# Mutating a minibinder against a heparan-sulfate 6-O-sulfotransferase 1-like protein

The target is heparan-sulfate 6-O-sulfotransferase 1-like from Gordionus sp. m RMFG-2023, possibly a single domain of it.

Target sequence: MLREPMKRYVSEYNQIRRRGDWAEQFILCEKEVLIVRSTCFGHIQNFSELTLEEFVYCQNQWSNNRMTRHLADMSIIECDKSLSTEQKNHIMLESAKINLQLGLKVFGITEYVPETIYLFEKVLGISFSNKELLKNKESKSEDRIKCLDQDMLIKIAQNNQLDVKLYDFALELFRERLTKFGYNQGMVL

Starting binder: MSDSLAGFLLLVPAVEATPVRDGIGSADEAFEAFGITASEITAVLLEETPDGKRKRVSLRTERRRVHSFTVEKADFDALVEQLFLRMLDAY

This is the structural model for those sequences.
């Protein structure tokens, strides 16, 4: 499942405030599992006190470009000291696109629940019995985004440039798959 | 339904895989058995068992762990729907 990057990022911030466990990243380096904490949040004992400004202005924190990081083969880059940040970002984005297109049999987009259900039923050969209940799911992140000033929105977009590019690629791929499987309703992307 | 998401798990390696569990009949039972929440799930692999009599479901988490279980074919569609609903609720 993919989501619009601004909505995903704000939703993750609110989840971190509730759970208090997003500050860690697990990496695999030479067959060893390493636990890496964010340097910005390592001293915070109560994540309910984390402000959105503190979250957004922490560089190198694991919520930035998270959809790209989840889909990419991170083993290619996470232990290679010879790569610049720009080189790592390019490799991550290309790996995530390849995995989305060729690695996953089907994926969904949270903003397009009826279309996602259609694809899941067609590709997986299953029948959902409670489609009307699934269609009634709403995102709370859109309301929270409307309350943010423009400088904050610009910074969030800058922090998630790979996810923005990935989401645009995913929308195009999703439209192509809807056509391939005979979805005949208009889809505005 | 025999088709699986095998390509994703090959391209994004897990750091740990738990033993396959039998006797799981729903997504909520799997969550309880593995001590995970729907919000932790990043990918799902759907397979047939080698004998073709059951389905195998593998849940990949944000911590790069894989939890696997078998489910009866009669329960499979309802389990996948419940799993999808729980993942949507996590947003």

All structures and binding effects here are computed predictions, not experimental measurements.

## Round 1: Ser4→Leu, Leu10→Pro, Leu11→Asn

Q: What do these mutations in the binder's opening loop do?

A: Predicted binding is stronger, and this becomes the running best. Position 4 loses a faint touch with target Lys105, and position 10 has no steady contact either way. Leu11 lay against target Asn99, whereas Asn11 only grazes Asn99 and Asp73. Binder Leu9, however, now meets target Leu104. Proline may stiffen the loop favorably, but no single mutation can take the credit.

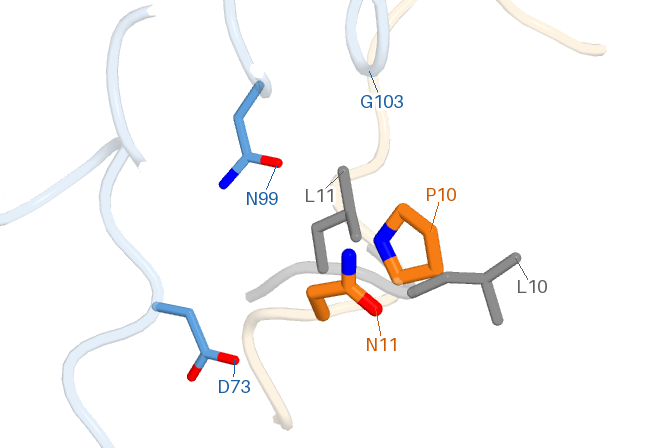
Leu11→Asn and Leu10→Pro near target Asp73, Asn99 and Gly103, with old side chains gray, new ones orange and target residues blue. These views use one predicted model apiece and draw its polar contacts as dashes; some don't hold up in repeat predictions, and the text doesn't count them.

## Round 2: Phe8→Val, Leu46→Glu, Glu81→His

Q: How does the binder fare with a loop, a strand and its second helix mutated together?

A: It comes out far behind in the prediction. Val8 gains a backbone hydrogen bond to target Gly103, but charged Glu46 gives up leucine's contact with target Leu124. Glu81 hydrogen-bonded to target Ser129's side chain and the backbone of Ser129 and Asn130; histidine keeps only the Ser129 backbone bond. Binder Phe76, Asp77 and Val80 also lose contacts nearby, suggesting a loosened helix.

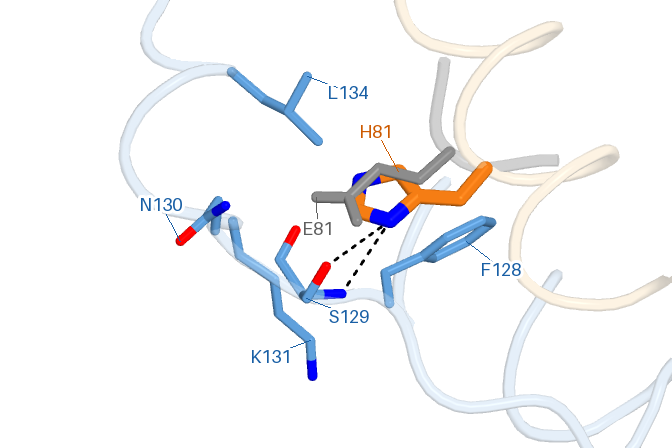
Glu81→His beside target Phe128, Ser129 and Asn130.

## Round 3: Ser2→Asp, Ser39→Lys, Phe84→Pro

Q: What follows from two new loop charges and a proline in the second helix?

A: Predicted binding is far weaker, and the binder cannot be placed reliably. Ser2 had no steady contact, and Ser39 hydrogen-bonded to target Gln15. Phe84 sat among target Met1, Thr116, Ile117, Phe120, Phe128 and Leu134. Proline removes that ring from a largely hydrophobic pocket and tends to break helices, making it the likeliest cause.

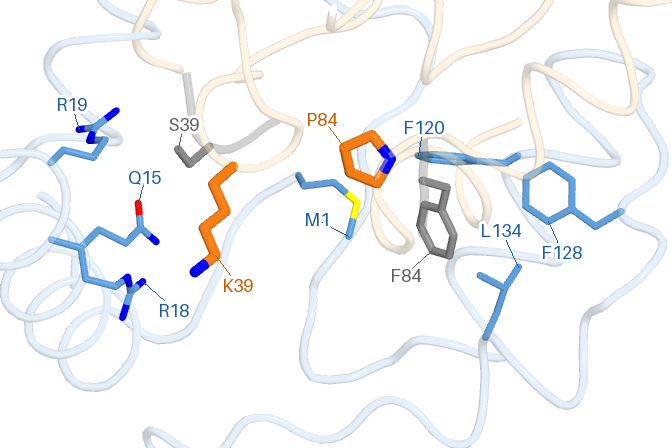
Phe84→Pro and Ser39→Lys, overlaid on the earlier pose, with target Gln15, Arg19, Phe120 and Phe128.

## Round 4: Val12→Thr

Q: Does a hydroxyl at this loop position matter?

A: The prediction is about level, so Val12 stays. Valine only brushes target Leu71, Ala72, Asp73 and Asn99, and the similarly shaped threonine brushes Ala72, Asp73 and Met74. Small contact losses at binder Leu9 and Met87 have little apparent cost.

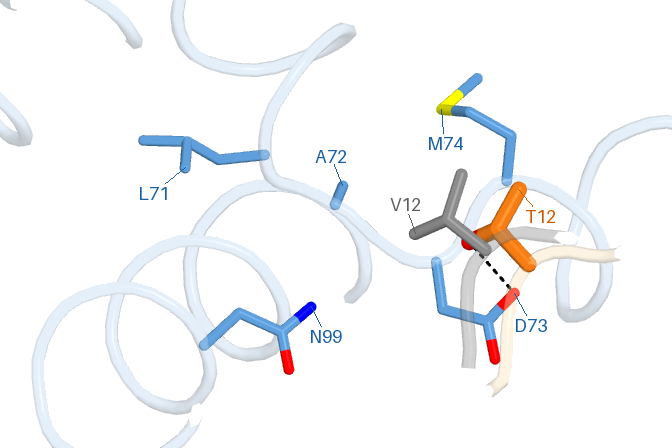
Val12→Thr near target Ala72, Asp73 and Met74.

## Round 5: Gly7→Asn, Glu62→Asp, Met87→Phe

Q: What about two loop mutations plus a new ring on the second helix?

A: Predicted binding barely changes, and none is kept. Position 7 still lacks a steady contact, Asp62 rests on target His70 as glutamate did, and Phe87 takes over methionine's contact with target Met1. Binder Leu88 additionally reaches target Leu134.

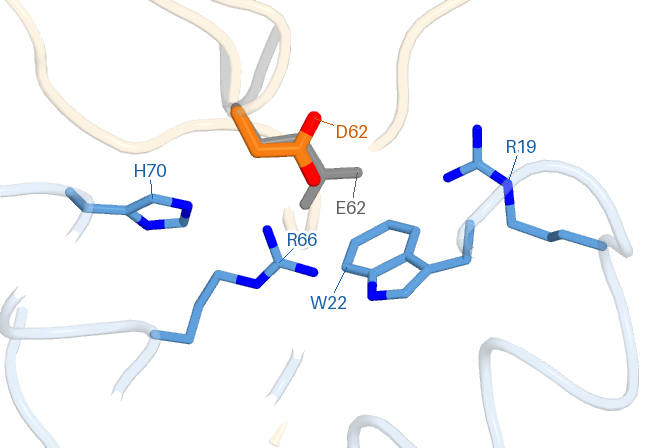
Glu62→Asp with target Arg66 and His70.

## Round 6: Arg64→Tyr

Q: How does an aromatic ring compare with a positive charge on the third strand?

A: Tyrosine comes out ahead in the prediction and joins the running best. Arg64 touched target Met74 and formed a salt bridge with Glu78. Tyr64 instead lies against target Leu28 and Val33, while binder Glu62 gains a salt bridge to target Arg66. Covering hydrophobic surface probably repays more than the old ion pair, which water can compete for.

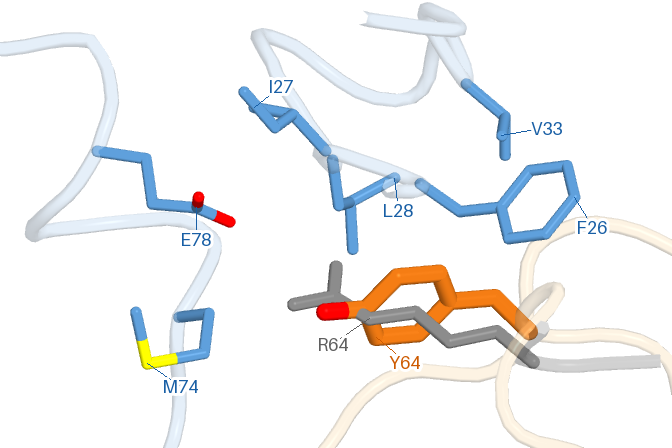
Arg64→Tyr among target Leu28, Val33, Met74 and Glu78.

## Round 7: Tyr64→Phe, Val80→Ala, Phe84→His

Q: What happens when the strand loses a hydroxyl and two helix residues change?

A: The variant falls far behind in the prediction, with no dependable pose. Phe64 retains the ring that met target Leu28 and Val33. Alanine, though, shortens a side chain that reached target Ile126 and Phe128, and histidine brings polarity to Phe84's hydrophobic pocket. The helix mutations are the more plausible causes, though neither is isolated.

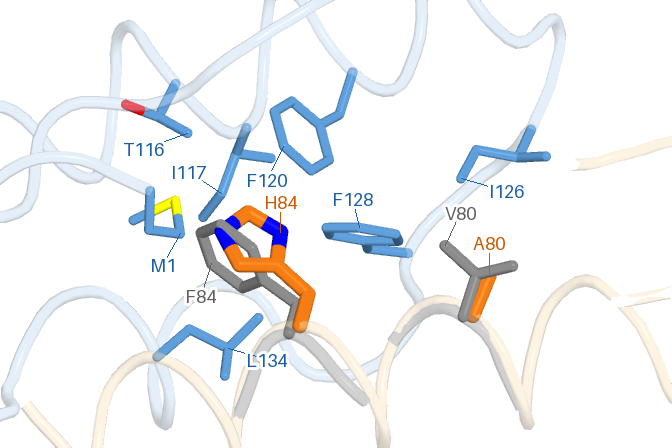
Phe84→His and Val80→Ala, overlaid on the earlier pose, with target Phe120, Ile126 and Phe128.

## Round 8: Phe76→Trp, Glu81→Ser, Leu85→Ala

Q: How does the second helix respond to one larger and two smaller side chains?

A: Predicted binding is weaker, so the running best stands. Trp76 touches target Ile126 just as phenylalanine did. Ser81 keeps a hydrogen bond to target Ser129's backbone but loses those to its side chain and to Asn130. Ala85 hardly reaches target Leu134, which leucine pressed against. Lost reach at 81 and 85 may explain the decline.

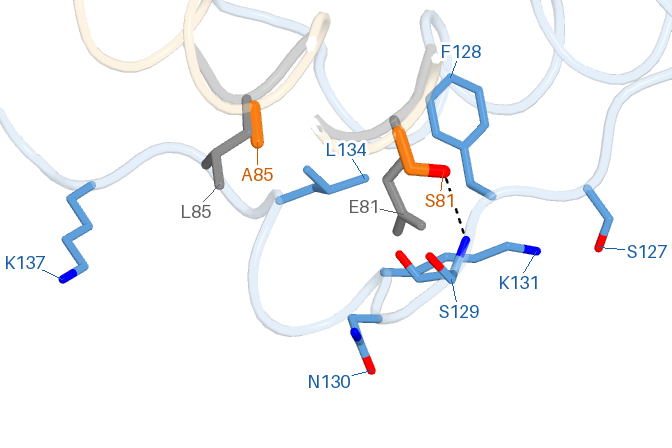
Glu81→Ser and Leu85→Ala beside target Ser129, Asn130 and Leu134.

## Round 9: Val12→Thr

Q: Does this loop mutation behave differently with Tyr64 present?

A: Predicted binding is about the same, and valine remains. Its faint contacts around target Asp73 disappear with threonine, and a few binder contacts shift elsewhere. The position seems peripheral.

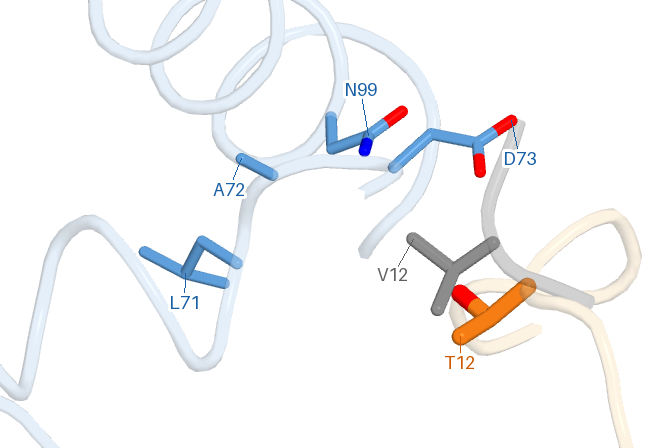
Val12→Thr near target Leu71, Ala72, Asp73 and Asn99.

## Round 10: Glu62→Asp

Q: What does shortening this loop acid do on its own?

A: The prediction hardly moves, and Glu62 stays. Glutamate made a salt bridge with target Arg66 and a hydrogen bond to His70, while aspartate merely skims Phe26 and His70. Those polar bonds look attractive but apparently contribute little overall.

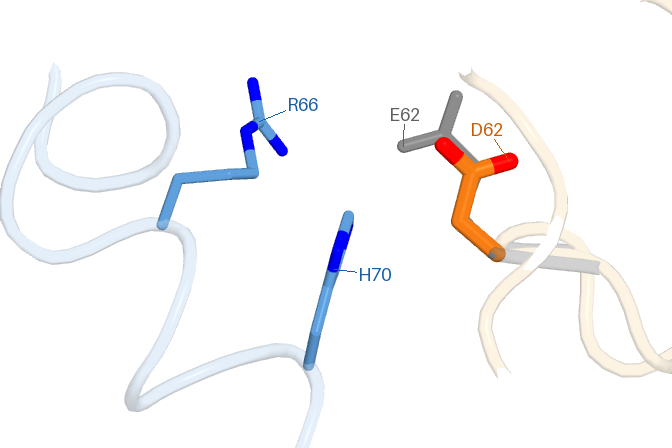
Glu62→Asp beside target Arg66 and His70.

## Round 11: Thr37→Arg, Thr42→Val, Met87→Phe

Q: What comes of a loop charge combined with hydrophobic side chains on the first strand and second helix?

A: This set comes out ahead in the prediction and is carried forward. Thr37 had no steady contact; Arg37 forms a salt bridge with target Asp21 and lies against Arg19, despite their like charges. Val42 keeps threonine's contact with target His70, and Phe87 firms up a faint one with Met1. The salt bridge is a plausible contributor, but the three mutations share the result.

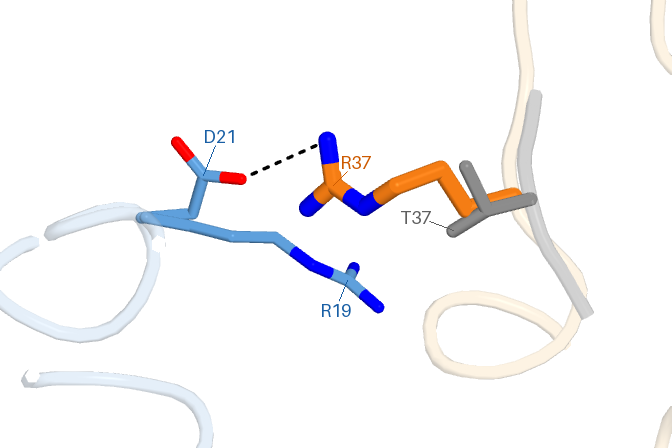
Thr37→Arg with target Arg19 and Asp21.

## Round 12: Val12→Thr

Q: And threonine at this loop position in the updated running best?

A: Predicted binding is essentially unchanged, and the mutation is not kept. Neither side chain now touches the target steadily, so the hydroxyl has little to act on.

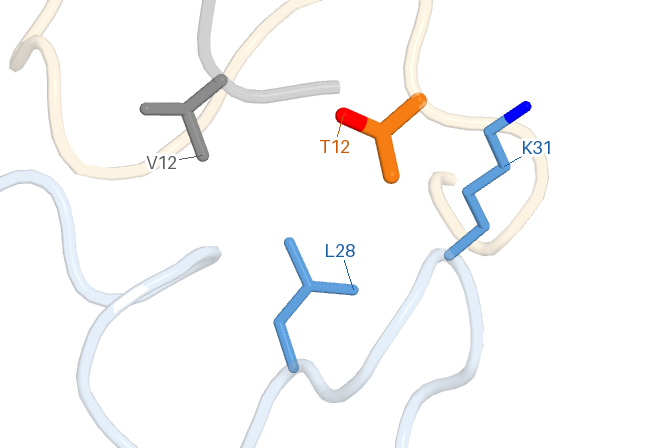
Val12→Thr, with the old binder overlaid on the new pose, near target Leu28 and Lys31.

## Round 13: Arg37→Lys, Phe84→Asn, Leu88→Phe

Q: How does a different loop cation fare alongside two helix mutations?

A: Far weaker binding is predicted, with no trustworthy placement. Lysine preserves the charge that paired with target Asp21, while Phe88 adds bulk where leucine met target Val113. Small, polar Asn84 probably cannot fill the hydrophobic pocket, consistent with the other variants lacking Phe84.

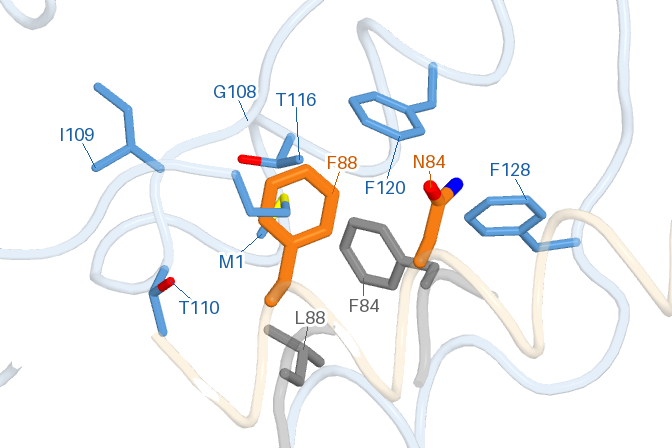
Phe84→Asn and Leu88→Phe, overlaid on the earlier pose, with target Met1, Thr116, Phe120 and Phe128.

## Round 14: Leu85→Val

Q: What does a shorter branched side chain do on the second helix?

A: The two come out about even in the prediction, and Leu85 stays. Valine loses leucine's contact with target Lys137 but still reaches Leu134, which alanine scarcely did. A modest hydrophobic group seems sufficient.

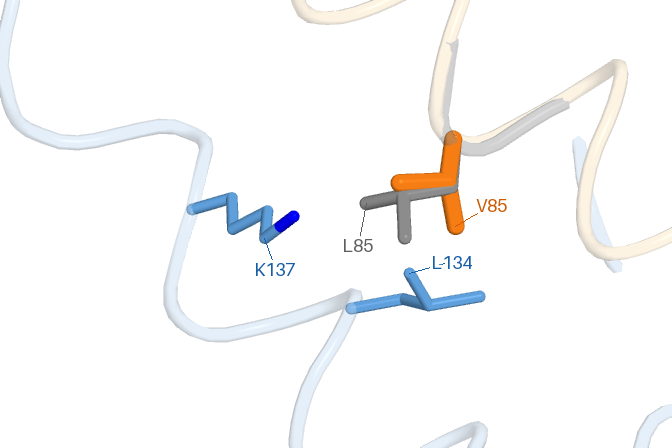
Leu85→Val beside target Leu134 and Lys137.

## Round 15: Leu46→Val

Q: What about the same substitution on the first strand?

A: Predicted binding holds steady, and leucine is retained. Val46 loses the contact with target Leu124, while binder Leu88 gains one with target Lys137. Losing Leu124 alone therefore seems unlikely to explain round 2, where glutamate's charge or the accompanying mutations may have mattered more.

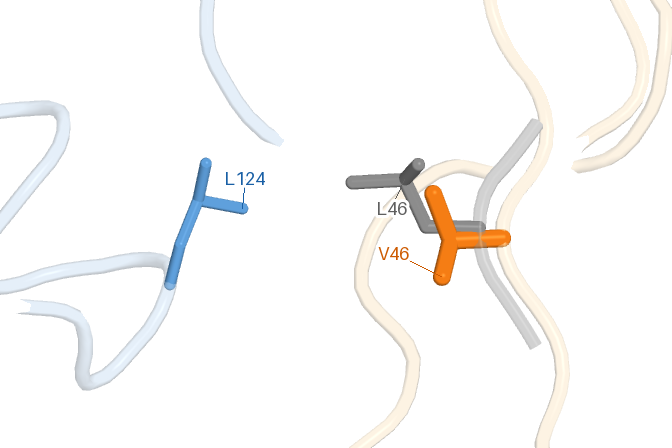
Leu46→Val near target Leu124.

## Round 16: Tyr64→Ser

Q: How does a small hydroxyl side chain compare with tyrosine on the third strand?

A: Serine comes out behind in the prediction. Tyr64 covered target Phe26, Leu28 and Val33; Ser64 offers a hydrogen bond to Phe26's backbone instead. Even a new salt bridge from binder Arg63 to target Glu24 does not compensate. As in round 6, this site appears to prefer hydrophobic coverage to polar bonds.

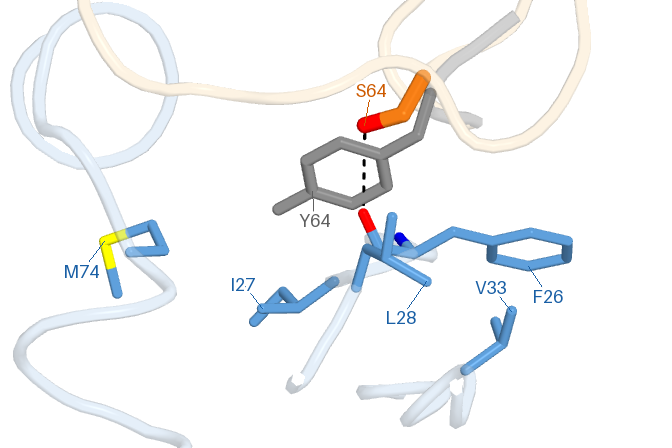
Tyr64→Ser beside target Phe26, Leu28 and Val33.

## What this target wants from a binder

The best design is the one from round 11, carrying the mutations of rounds 1, 6 and 11. Its predicted binding is far stronger than the starting binder's, and its interface is modelled with confidence.

Final binder: MSDLLAGFLPNVPAVEATPVRDGIGSADEAFEAFGIRASEIVAVLLEETPDGKRKRVSLRTERYRVHSFTVEKADFDALVEQLFLRFLDAY

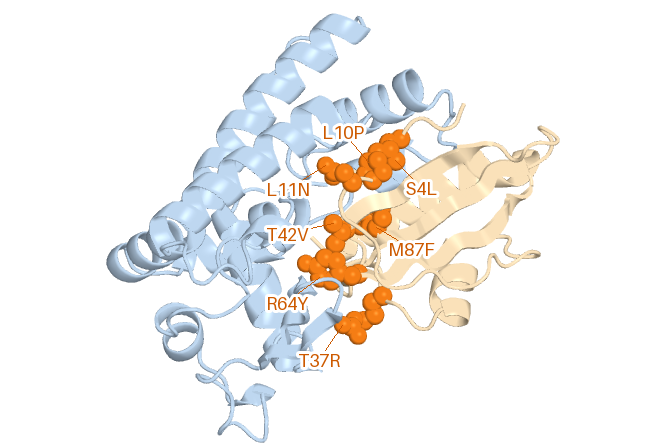
The final complex, with the target pale blue, the binder pale orange and side chains that differ from the start as orange spheres.

The predictions favor an intact second helix, with Phe84 in the pocket around target Ile117, Phe120 and Phe128, flanked by hydrophobic residues at binder positions 80, 85, 87 and 88. They also favor Glu81, which hydrogen-bonds to target Ser129 and Asn130. Every variant replacing Phe84 or Glu81 falls behind in the prediction, though always with other mutations present.

The clearest single preference is for tyrosine at binder position 64, covering target Phe26, Leu28 and Val33. Arg37, paired with target Asp21, and Pro10 belong to favored sets but are untested alone. Conservative changes at binder positions 12, 46, 62 and 85 make little predicted difference.

The predictions argue against proline or polar residues at 84, shorter side chains at 81, and trading the ring at 64 for a salt bridge or hydrogen bond.